Exploring a nanobody's interface with LolA

The target is LolA from Flavobacterium, a carrier that ferries lipoproteins to the outer membrane. The site spans strands, helices and loops, mixing hydrophobic side chains with polar groups and accessible backbone.

Target sequence: MKHFYFLLLLFSVNSFSMESFQSFILTNSGSKIAIKTNFFRIDYIEKTVFYKLENSEIEKKISFKDFDYVLIGKNKFKTFKLNNSKEINGYFVLSESASKLLILSSTSSDDEESSLVNYIFYIIDLNGNILESLRFDNLKKPKSVSVRGDIFSKIQFYFKDCNLLMDRISSYDNTSFENSNLDILEFFNSPVYIECLK

Starting nanobody sequence: QVQLQESGGGLVQPGGSLRLSCAASGFTLSDYNMYWVRQAPGEGREWVSVILPVSGLTYYADSVKGRFTIARDNVKNTLYLLMDSLKSDDTAVYYCAAQKLSDILNFNGYHWGQGTQVTVSS

The predicted pose of the binder on its target:
Amino acid sequence: MKHFYFLLLLFSVNSFSMESFQSFILTNSGSKIAIKTNFFRIDYIEKTVFYKLENSEIEKKISFKDFDYVLIGKNKFKTFKLNNSKEINGYFVLSESASKLLILSSTSSDDEESSLVNYIFYIIDLNGNILESLRFDNLKKPKSVSVRGDIFSKIQFYFKDCNLLMDRISSYDNTSFENSNLDILEFFNSPVYIECLK
Amino acid sequence: QVQLQESGGGLVQPGGSLRLSCAASGFTLSDYNMYWVRQAPGEGREWVSVILPVSGLTYYADSVKGRFTIARDNVKNTLYLLMDSLKSDDTAVYYCAAQKLSDILNFNGYHWGQGTQVTVSS
């Protein structure tokens, strides 16, 4: 009597490093392209990502329409058509749950005297519908004392079951530093993408 | 030019301690997310720790939490990793890396140091 016990023992599940700092492009066909972490450039006008293969110094490019997402270190870059727009755009994903995503975009000024960059966070559903948005900028001095509070309150409302994200927000709420757009920028520029279990 | 130079690695026994340093030049630490990342032989790079530029908040990988401490000295423009209770699994090349805070949506990758070897063996 030969049983299937050895077949089950041959399927060992090996955990890869959960804290991997590897970078790749996931194409729409499901292929992973391993890329260098020290080179990643986004052209939002041409809707193109520039990268280098792990073992090459040759610069390559891929269109926003040809990939699902990019992991670059602890950052995730993904493309969406928001609110049934015809136009595909790229966004950094801070957090993702079973039903919603927290994403970030920007616009910059071409004004020679200004290095102003405007940021917009969005909370979206899986269909790309915008549930919430709010703007902030890269200025170092306070813009509004309530802007951080408004952003964090919106995130807490939609992601209340995501303990990792709630703990991150609590870290900023427990500090005695000034209300500043730099705190908002730092929160969104966090090196840790958060995948929520629920 | 942004440059990062790690030092302080070496051979240490299990349970021992080391302090790694990362001297930065060409930029100010207070404008950058500063990371420690390690690579064991035959493995990919593994995130270890980060210190955020504005708040000074720190985050750690689960594998090092409670044993490692990231710190910075803005006067010396130097990043540190204080490693306690070292284990054989901590054997790796340790890199510091920098990502400019204002470049989140114009991300140009990370700036890397050359690395310093840490070996934990009896």

All structures and binding outcomes here are computed predictions, not measurements. Residues are numbered sequentially along each chain, not by an antibody scheme. Each round applies script-chosen substitutions to the working design, the best so far.

Would dropping S55→V/L105→N mean missing a better predicted binder? In the nanobody, CDR2's S55 hydrogen-bonds to target E186, and CDR3's L105 rests against target F92 and Y119. No, predicted binding is far worse, and the starting design stays. No reliable pose emerges. Losing either a polar bond or hydrophobic packing could be responsible.

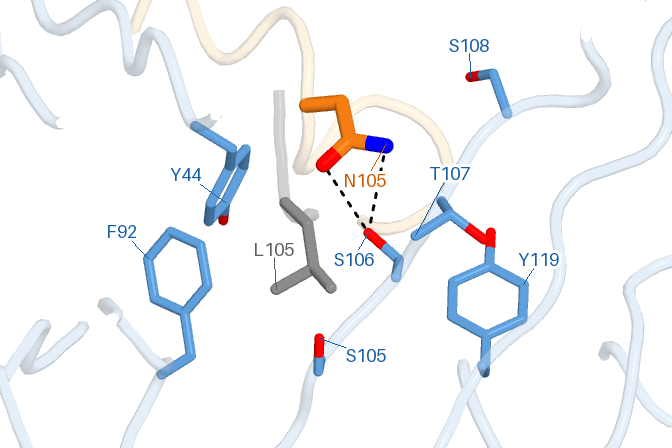
L105→N is shown with the old side chain gray, the new one orange, and target residues including Y44, F92 and Y119 blue. These views use one predicted model apiece and draw its polar contacts as dashes; the text counts only contacts that most of the models share.

Does N108→I, at a CDR3 residue that only grazes target N38, F39 and F40, give better predicted affinity? Yes, and it becomes the working design. I108 nestles against target F40, I72, N75 and F92, while the backbones of binder I108 and N106 pair with target F40 and I42. The branched hydrophobic side chain probably helps seat the loop for this pairing.

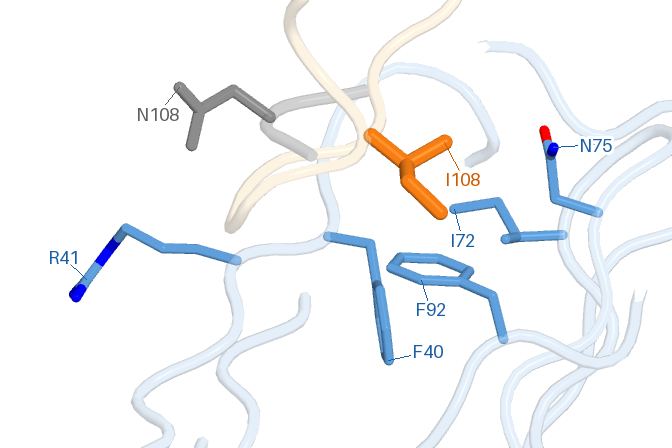
N108→I is shown with target F40, I72, N75 and F92.

Up, down or flat: predicted binding after I104→W, where CDR3's isoleucine touches target N189? Flat, so I104 stays. Tryptophan reaches target F92, L104 and F188, but binder Y110 loses its bonds to target T37 and K74. The gains and losses may cancel.

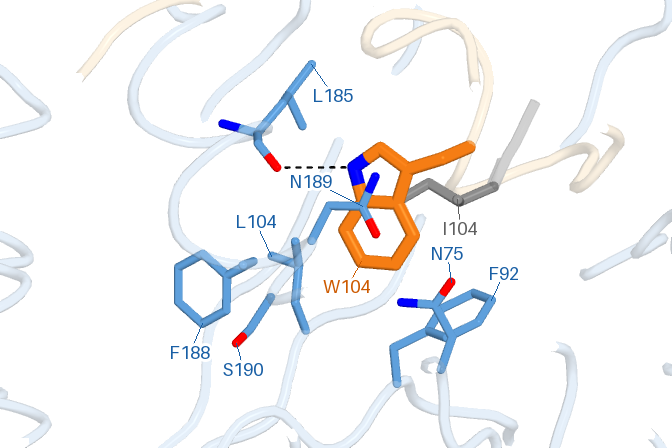
I104→W is shown with target F92, L104, F188 and N189.

Does I108→L, replacing the side chain against target F40, I72 and F92, bring stronger predicted binding? No, it weakens, and I108 stays. Leucine finds no lasting contact, and backbone bonds from binder L105, N106 and Y110 disappear. Since the two side chains are isomers, shape seems to matter beyond hydrophobicity.

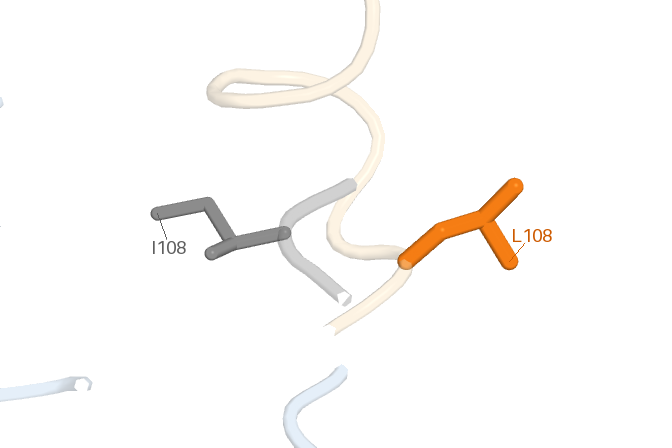
I108→L is shown with the old binder laid onto the new pose and no target residue close enough to draw.

Would skipping Y35→K/I108→Y mean missing a better predicted binder? CDR1's Y35 touches target F21, and binder I108 sits against target F40 and F92. No, predicted binding falls sharply, and neither is kept. The complex has no dependable pose. A charge beside F21 or excess bulk at 108 could explain it.

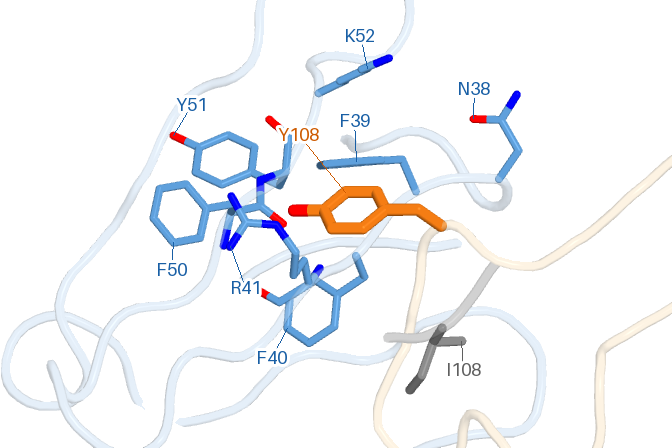
I108→Y is laid onto the earlier pose beside target N38, F39, F40 and R41.

Does Q99→R/I108→D give better predicted affinity, given that CDR3's Q99 bonds to target N75 and I108 pairs with target F40? No, it is far poorer, and the working design stands. The pose shifts, R99 bonds to target N189, and D108 merely brushes F40. Lost backbone pairing with target F40 and I42 is a plausible cause, though neither substitution is tested alone.

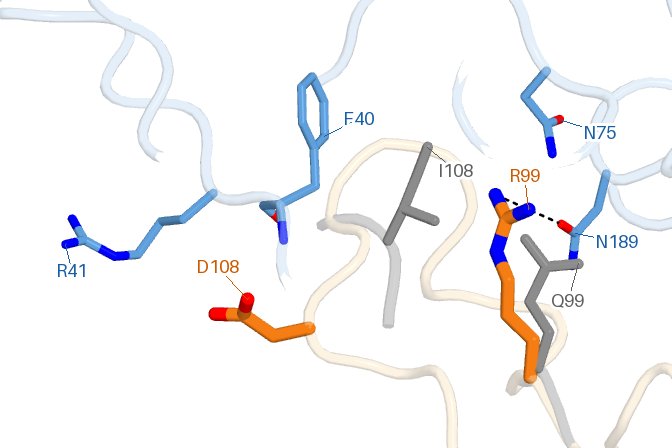
Q99→R/I108→D is shown with target F40, R41, N75 and N189, the old binder laid onto the new pose.

Is predicted binding up, down or flat after Y110→D? This CDR3 tyrosine lies against target F21 and I72 and hydrogen-bonds to T37, K74 and N75. Flat, so Y110 stays. Aspartate makes no steady contact, but the nanobody shifts and its D31 forms a salt bridge with target K140, which may compensate.

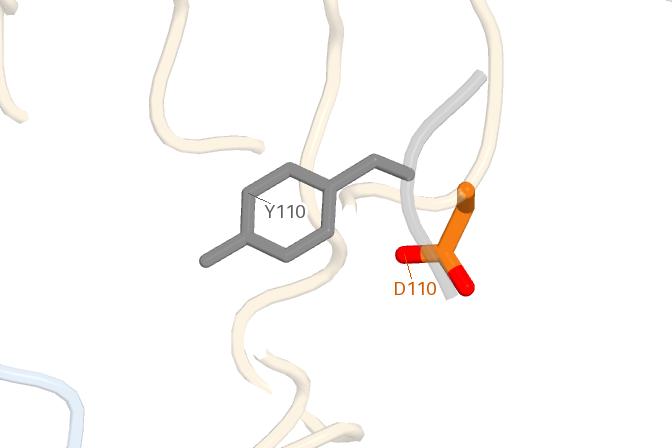
Y110→D is shown with the old binder laid onto the new pose and no target residue within drawing range.

Does S55→Y/L105→V strengthen predicted binding, when binder S55 bonds to target E186 and L105 touches target S106 and Y119? No, it roughly matches the working design, which stays. Y55 bonds to target D183, while the smaller V105 loses its packing. Both retain backbone bonds, to target E186 and Y44 respectively, which may cushion the change.

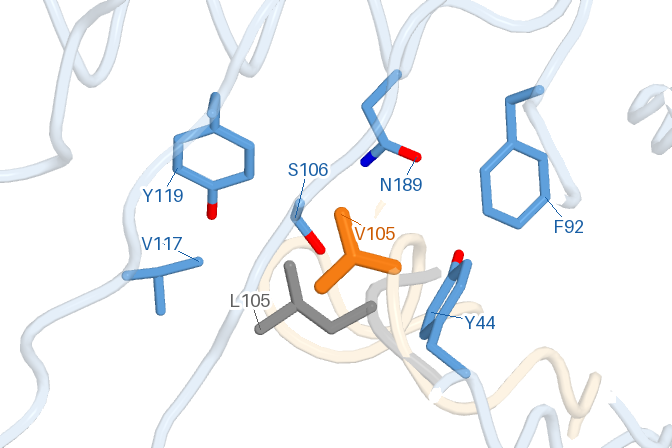
L105→V is shown with target Y44, F92, S106 and Y119.

Would passing over I108→E, which replaces the isoleucine against target F40, I72, N75 and F92, mean missing a better predicted binder? No, predicted binding is about the same, and I108 stays. Glutamate loses the packing but keeps the backbone bond to F40. Leucine and aspartate both lose that bond, suggesting it matters more than hydrophobicity here.

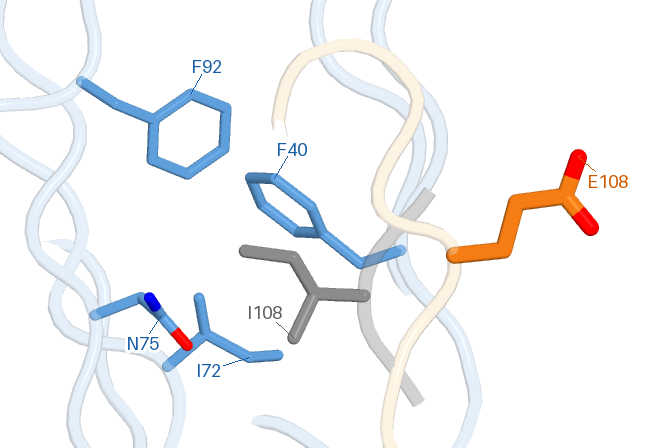
I108→E is shown with target F40, I72, N75 and F92.

Does N33→S/Y110→F improve predicted affinity? CDR1's N33 has no steady partner, while binder Y110 bonds to target T37, K74 and N75. No, it is poorer, and neither is kept. S33 hardly reaches target N189, F110 disengages, and binder N106 loses its pairing with target I42. The missing hydroxyl may contribute, but the tolerated aspartate shows that tyrosine is not indispensable.

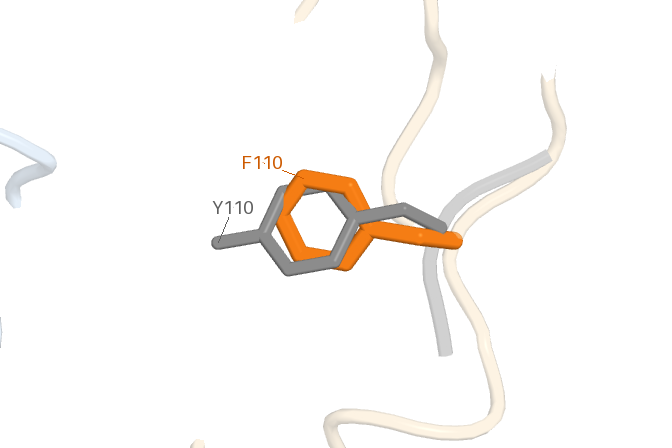
Y110→F is shown with the old binder laid onto the new pose and no target residue near enough to draw.

Up, down or flat: predicted binding after P53→V/L105→F, where CDR2's P53 touches target E186 and binder L105 touches target S106 and Y119? Far down, so the working design stands. There is no trustworthy pose to explain it. Losing proline's rigidity might unsettle CDR2, but the two effects are not separated.

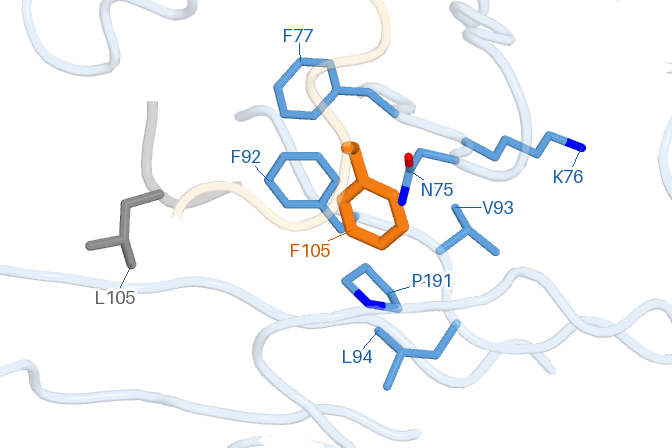
L105→F is laid onto the earlier pose beside target N75, F77, F92 and L94.

Does N33→Q/V54→I bring stronger predicted binding, with binder N33 unengaged and CDR2's V54 against target L182 and E186? Yes, and both join the working design. Q33 hydrogen-bonds to the side chain and backbone of target N189, I54 adds contact with target N179, and binder Y59 gains a bond to target R168. Extra reach probably helps, though the credit cannot be divided.

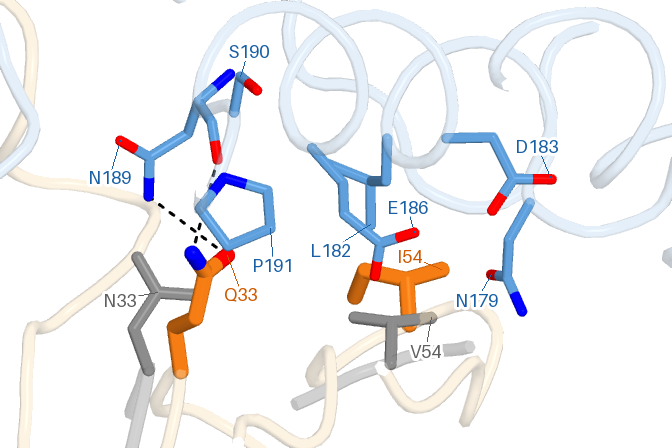
N33→Q/V54→I is shown with target N179, L182, E186 and N189.

Would dropping D103→E, at a CDR3 position with no lasting target contact, mean missing a better predicted binder? No, predicted binding is about equal, and D103 stays. Glutamate also finds no partner, so lengthening this acid apparently changes little.

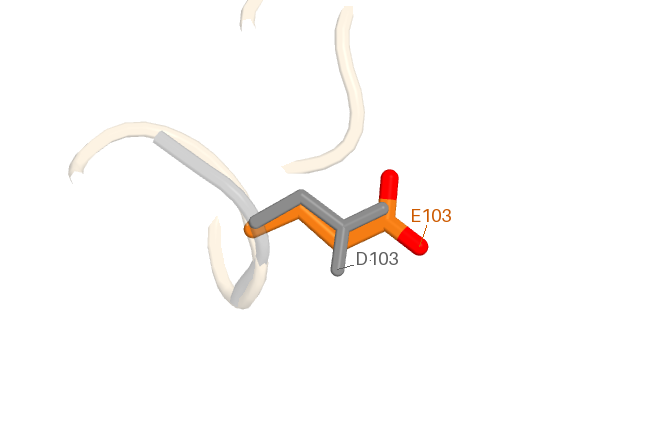
D103→E is shown with no target residue close enough to draw.

Does L105→F/G109→A give better predicted affinity? Binder L105 now touches target F92, L104 and Y119, among others, while CDR3's G109 skims target T37, N38 and F39. Yes, and both are carried forward. F105 extends to target L94, L185, F188 and N189, and A109 meets target N38. Fuller packing is the likely reason, although neither substitution is isolated. Phenylalanine's earlier poor result may therefore reflect its partner substitution or the different background.

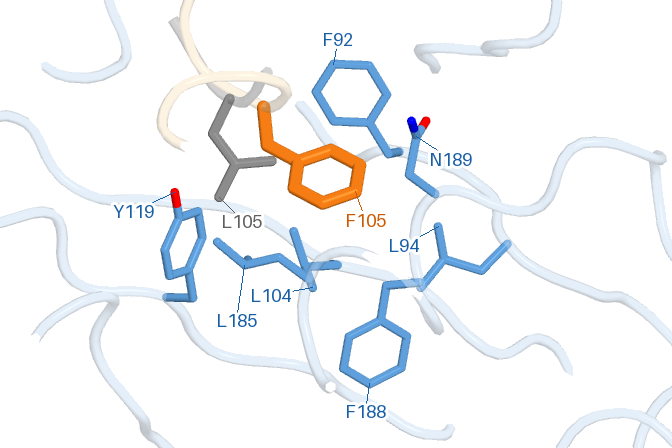
L105→F is shown with target F92, L94, L104, Y119, L185 and F188.

Does predicted binding go up, go down or stay flat after I108→D/Y110→F, at binder residues that pair with the backbones of target F40 and T37? Far down, and neither is kept. The pose shifts, D108 only grazes target N38, and F110 has no steady contact. Losing both backbone anchors probably dislodges the loop.

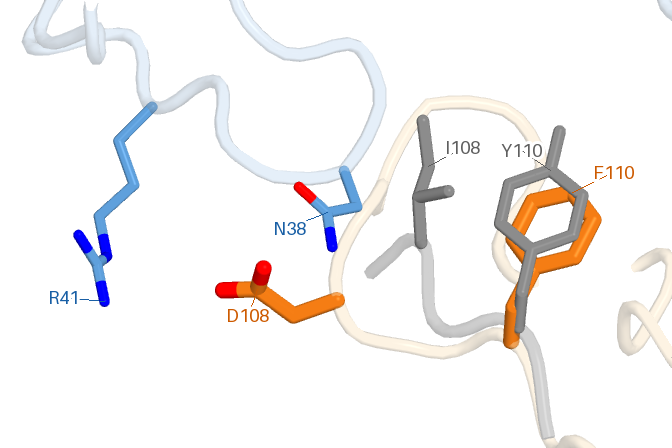
I108→D/Y110→F is shown with target N38 and R41, the old binder laid onto the new pose.

Which design is best overall? The one carrying N33→Q/V54→I/L105→F/N108→I/G109→A. It has a confidently modelled interface and is predicted to bind far better than the start.

Final sequence: QVQLQESGGGLVQPGGSLRLSCAASGFTLSDYQMYWVRQAPGEGREWVSVILPISGLTYYADSVKGRFTIARDNVKNTLYLLMDSLKSDDTAVYYCAAQKLSDIFNFIAYHWGQGTQVTVSS

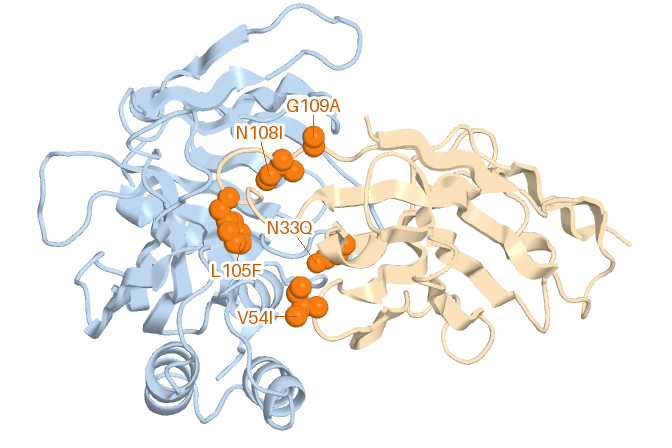
The final complex shows the target in pale blue and the binder in pale orange, with side chains that differ from the start as orange spheres.

What does this target want from a binder? The predictions favor a CDR3 whose backbone at 106, 108 and 110 pairs with target I42, F40 and T37. Isoleucine suits binder position 108, although glutamate does about as well. Phenylalanine at 105, filling the hydrophobic patch around target F92 and F188, is favored together with a small alanine at 109. So is glutamine at 33, bonding to target N189, together with hydrophobic isoleucine at 54 beside target L182. Binder S55 bonds to target E186, and framework R45 and W47 hold the backbone of target F21 and E19.

The predictions argue against leucine at 108 and against the tested pairs containing aspartate or tyrosine at 108, phenylalanine at 110, asparagine at 105 or valine at 53. Extra contacts alone, as with tryptophan at 104, need not improve predicted binding when neighboring bonds are lost.